The target was a thioredoxin-dependent peroxiredoxin.

Target sequence: MVAEGKKAPSFTLPDKDGSKYRLASSEADYTVLFFYPKDNTPGCTIEAKEFSKDINKFKKLNVEVVGVSGGDVDSKVKFAKKHKLKTRLLADKDFKVSQKYGFYGKKSFMGKTFNGIKRSTVILDKNRKVIKVFDRVKPRGHSKEVLEFIRSLTSQ

Starting binder sequence: DRYRRLRRELRYFKAFRRAVQRQLRRWLRQGVSRKSKLYRDLENTLFDPFEFIAQIEEDIERVLQ

All structures were computed, and every statement about binding came from a prediction of the interface rather than a measurement.

## Design 1: F47L

F47L left predicted binding about level with the starting design, which remained the reference. In the binder's second helix, F47 lay against target P42, G43, I46 and P139. Leucine reached only P139, and binder F13 also lost contact with target M110. The ring's wider coverage apparently added little.

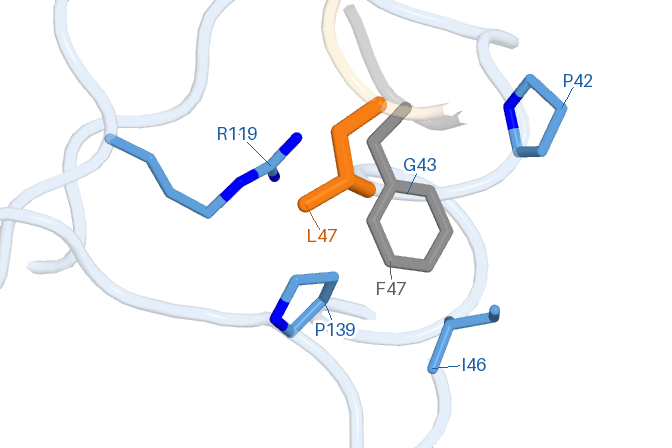
F47L near target P42, G43, I46, R119 and P139, with the old side chain in gray, the new one in orange and target residues in blue. Only one of the repeated predictions is pictured each time, with dashes for its possible hydrogen bonds; the text follows the consensus of the predictions, so the two can differ.

## Design 2: F13N

F13N was expected to hurt binding and was dropped. From the first helix, F13 rested on target F109, M110 and K112. With asparagine, the model could not place the binder reliably. A short, polar amide was probably a poor partner for this largely nonpolar patch.

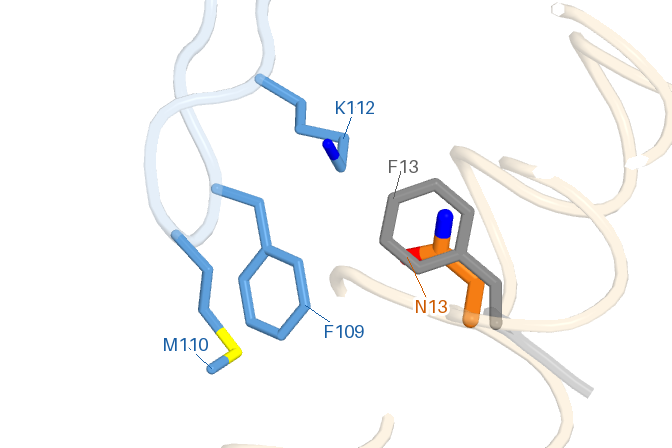
F13N near target F109, M110 and K112.

## Design 3: A54V

A54V made no appreciable difference to the calculation and was not retained. Alanine and valine at this second-helix position both touched target K38. The extra methyl groups found no new partner.

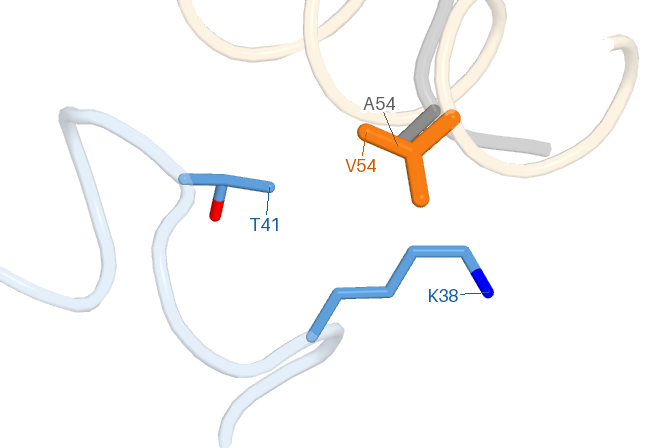
A54V near target K38 and T41.

## Design 4: F50K

With F50K, the binder was far less likely to bind, by the model, and the reference stood. F50, in the second helix, lay against target P42, whereas the lysine variant had no dependable placement. Aromatic rings stack well on proline, and a flexible, charged chain presumably could not supply that fit.

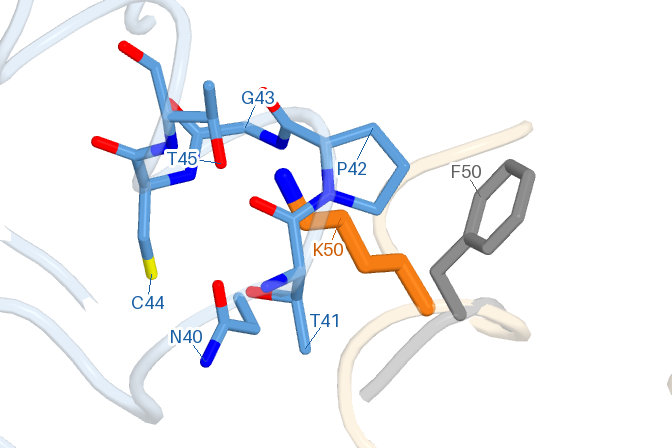
F50K laid onto the earlier design's pose, near target N40, T41, P42, G43, C44 and T45.

## Design 5: F13M

The modelled interaction was essentially unchanged by F13M, so phenylalanine stayed. Methionine preserved the contacts with target F109 and K112, though not with M110. Taken with F13N, this suggested that position 13 needed nonpolar bulk but not necessarily a ring.

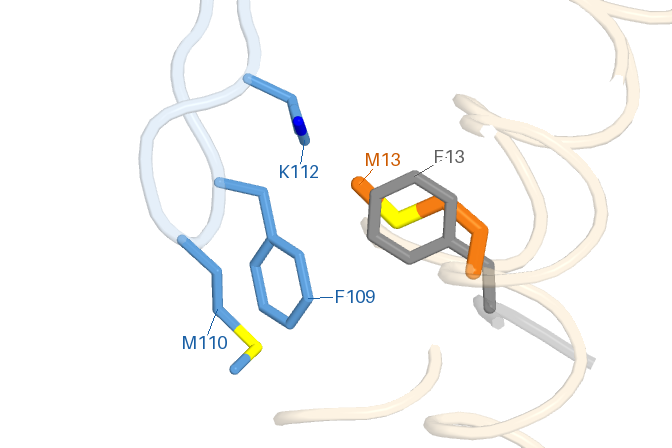
F13M near target F109, M110 and K112.

## Design 6: D48E

D48E was favored by the calculation and became the reference. Both acids, in the second helix, lay against target F109, and binder Q55 gained a contact with target K38. Glutamate has an extra methylene to offer an aromatic neighbor and suits a helix better than aspartate. Either property may have contributed.

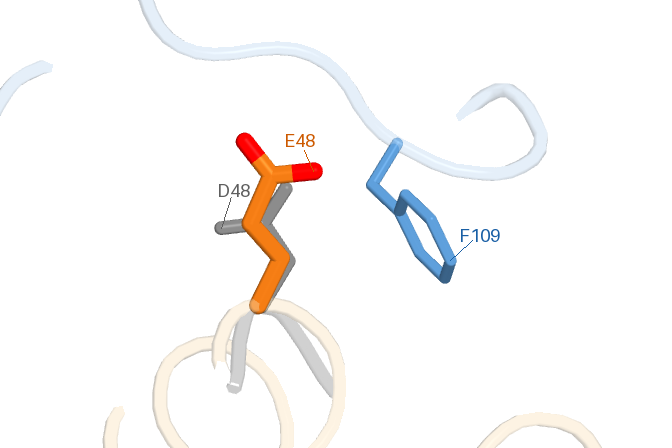
D48E near target F109.

## Design 7: F16T

The F16T variant was expected to be a weaker binder than the D48E reference and was set aside. F16, in the first helix, covered target F109 and M110, while threonine only grazed M110. Binder F13 also lost target M110, and binder I56 lost a contact it made with target K112 in the reference. Threonine seemed too short and polar to hold the helix against this patch.

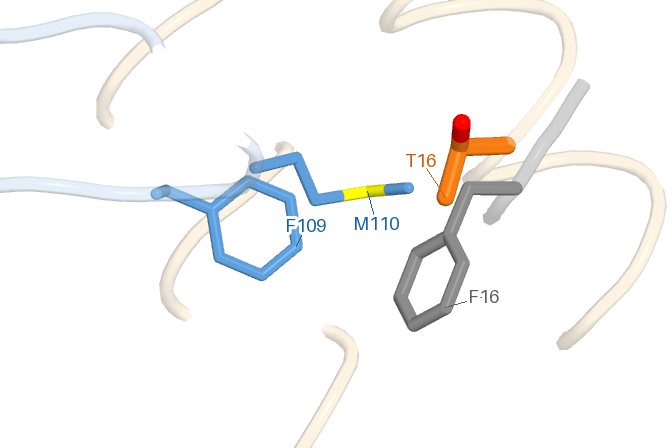
F16T near target F109 and M110.

## Design 8: F13R

F13R weakened the modelled interaction and was not kept. Arginine touched target F109, M110 and K112, as phenylalanine had, and added a hydrogen bond to the F109 backbone. However, binder F52 and I56 both lost contact with target K112. The hydrogen bond may not have repaid the cost of placing a positive charge on a nonpolar patch beside a lysine. Like asparagine, arginine fared worse here than the hydrophobic residues.

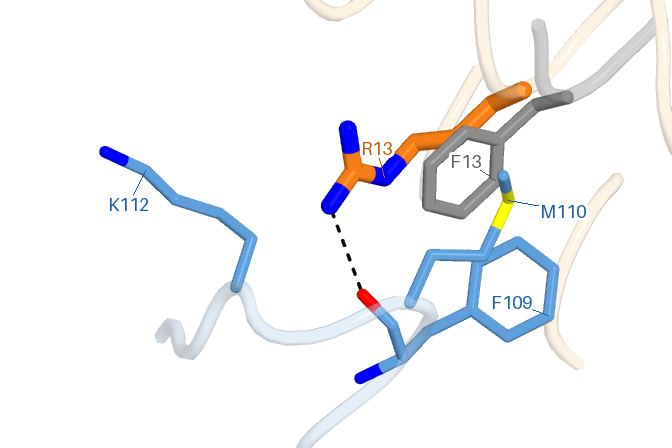
F13R near target F109, M110 and K112.

## Design 9: E51K

The calculation strongly disfavored E51K, and glutamate was retained. E51, in the second helix, touched target P37 and formed salt bridges with target K107 and R119. The lysine variant gave no trustworthy arrangement of the complex. Reversing the charge probably replaced attraction to these basic residues with repulsion.

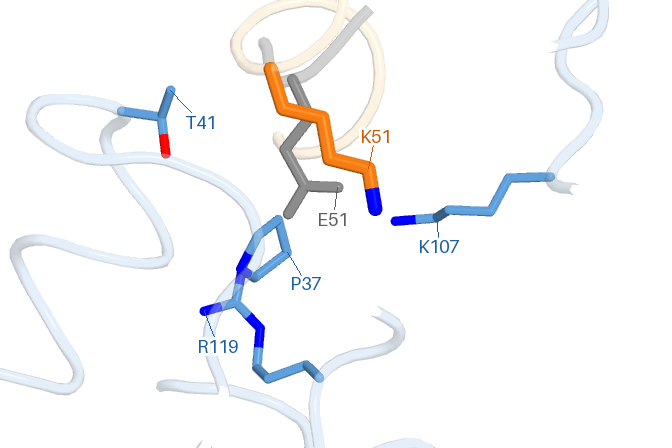
E51K near target P37, T41, K107 and R119.

## Design 10: I56P

I56P was expected to hurt binding greatly and was discarded. I56 leaned on target K112, and with proline the binder's position became uncertain. Proline lacks the backbone amide hydrogen that a helix uses for hydrogen bonding. It may therefore have distorted the second helix, which carried most of the interface.

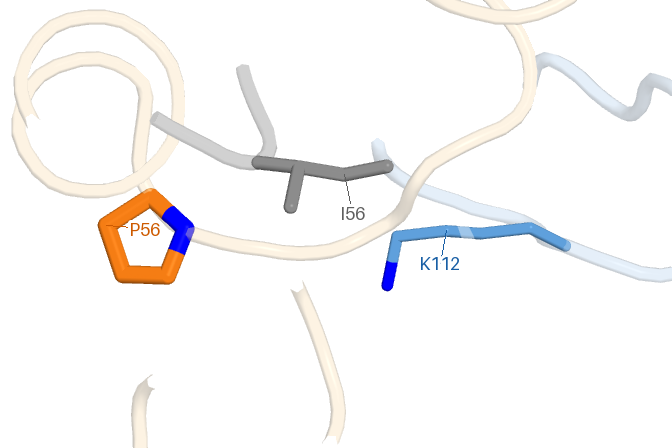
I56P laid onto the earlier design's pose, near target K112.

## Design 11: F50R

F50R made the modelled interaction much weaker, leaving the reference in place. Arginine still touched target P42, as phenylalanine had, although binder I56 lost target K112. These small contact changes did not explain so large a decline. Together with F50K, the result suggested that a positive side chain was a poor replacement for the ring.

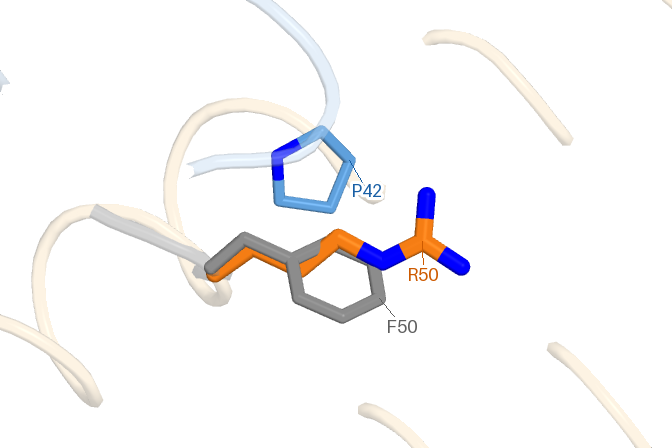
F50R near target P42.

## Design 12: E43D

With E43D, the binder was about as likely to bind, by the model, and the substitution was not adopted. The shorter acid preserved the salt bridge from the second helix to target R140, and binder N44 gained a hydrogen bond to the same arginine. Either acid appeared adequate, and the added bond brought no evident benefit.

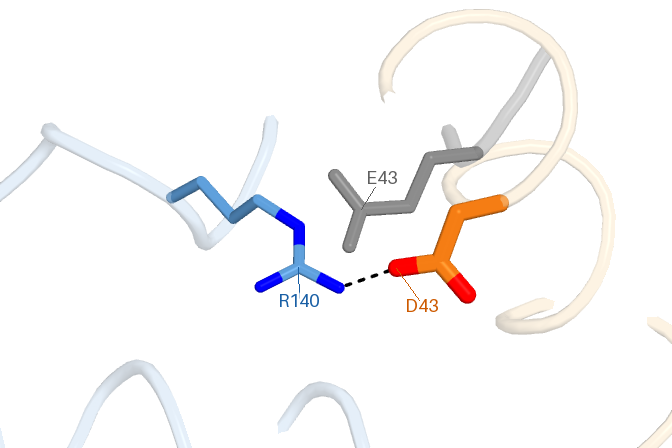
E43D near target R140.

## Design 13: P49V

The P49V variant was expected to be a much stronger binder and became the reference, carrying D48E with it. Proline and valine both contacted target F109. Binder T45 now reached F109 as well, while binder I56 lost target K112. Because position 49 lay within the second helix, removing proline may have restored backbone hydrogen bonding and seated the helix better, while keeping a nonpolar side chain against F109.

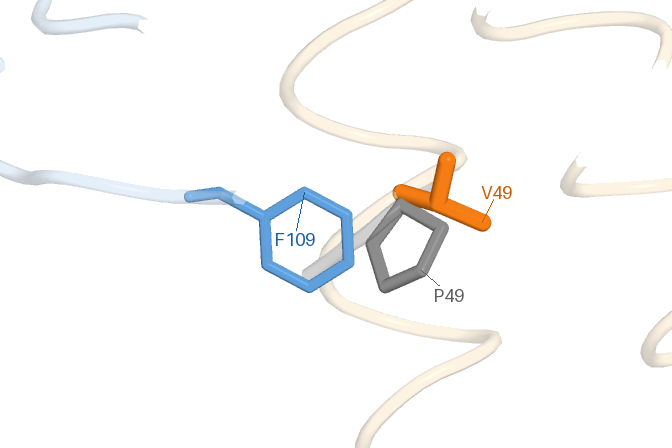
P49V near target F109.

## Design 14: F50V

F50V was disfavored by the calculation relative to the new reference and was dropped. Valine kept the contact with target P42, but binder F52 lost target S108, and binder R5 came close to the similarly charged target K112. The penalty was milder than those of lysine and arginine, although they were tested before P49V. Nonpolar character alone seemed insufficient without the ring's broad face.

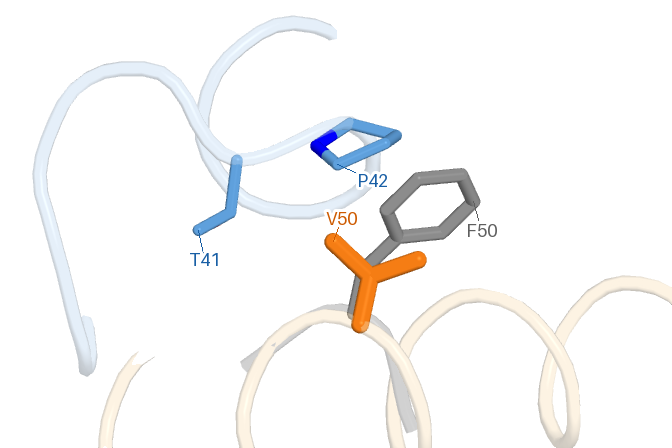
F50V near target T41 and P42.

## Design 15: E51A

E51A left the binder far less likely to bind, by the model, and was not carried forward. In the reference, E51 touched target P37 and T41 and paired with K107 and R119. Alanine only brushed target P37, K38 and T41. Binder F52 lost target S108, and binder Q55 lost both its hydrogen bond to target K38 and its contact with F114. A new salt bridge from binder E48 to target K107 did not compensate. Since removing the charge and reversing it were both very costly, the acid itself appeared essential.

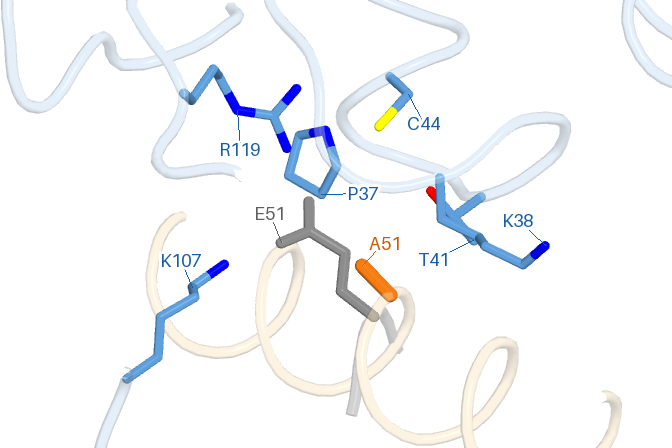
E51A near target P37, K38, T41, C44, K107 and R119.

## Design 16: N44T

N44T was expected to hurt binding, and asparagine stayed. N44, in the second helix, rested against target K138, which threonine scarcely reached. Threonine branches close to the backbone and may have been unable to extend along the lysine as asparagine did.

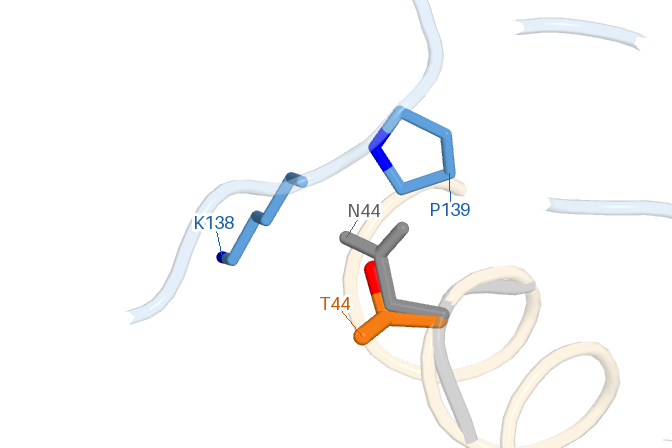
N44T near target K138 and P139.

## Final design

The best design combined D48E and P49V. It was expected to be a much stronger binder than the starting design, and its interface was predicted with confidence.

Final binder sequence: DRYRRLRRELRYFKAFRRAVQRQLRRWLRQGVSRKSKLYRDLENTLFEVFEFIAQIEEDIERVLQ

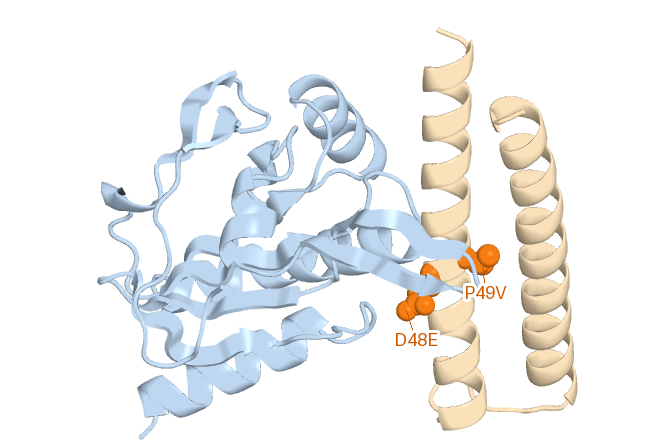
The whole final complex, with the target in pale blue, the binder in pale orange and the side chains that differ from the start as orange spheres.

## What the predictions favored

The predictions favored nonpolar coverage of target F109, M110 and K112. Binder position 13 accepted phenylalanine or methionine but not asparagine or arginine, and position 16 preferred phenylalanine to threonine. Beside target F109, glutamate was favored over aspartate at 48 and valine strongly over proline at 49. Binder F52 also contacted this region but was never varied.

Binder E51, paired with target K107 and R119, and binder F50, against target P42, were especially sensitive. The calculation favored an acid at 51 and an aromatic ring at 50. It also preferred asparagine to threonine at 44, beside target K138. There was more latitude at 43, where either acid paired with target R140, at 47, which tolerated leucine, and at 54, which tolerated valine.

The features to avoid, by the model, were positive charge at binder positions 13, 50 and 51, smaller replacements at 16, 50 and 51, and proline in the second helix at 49 or 56.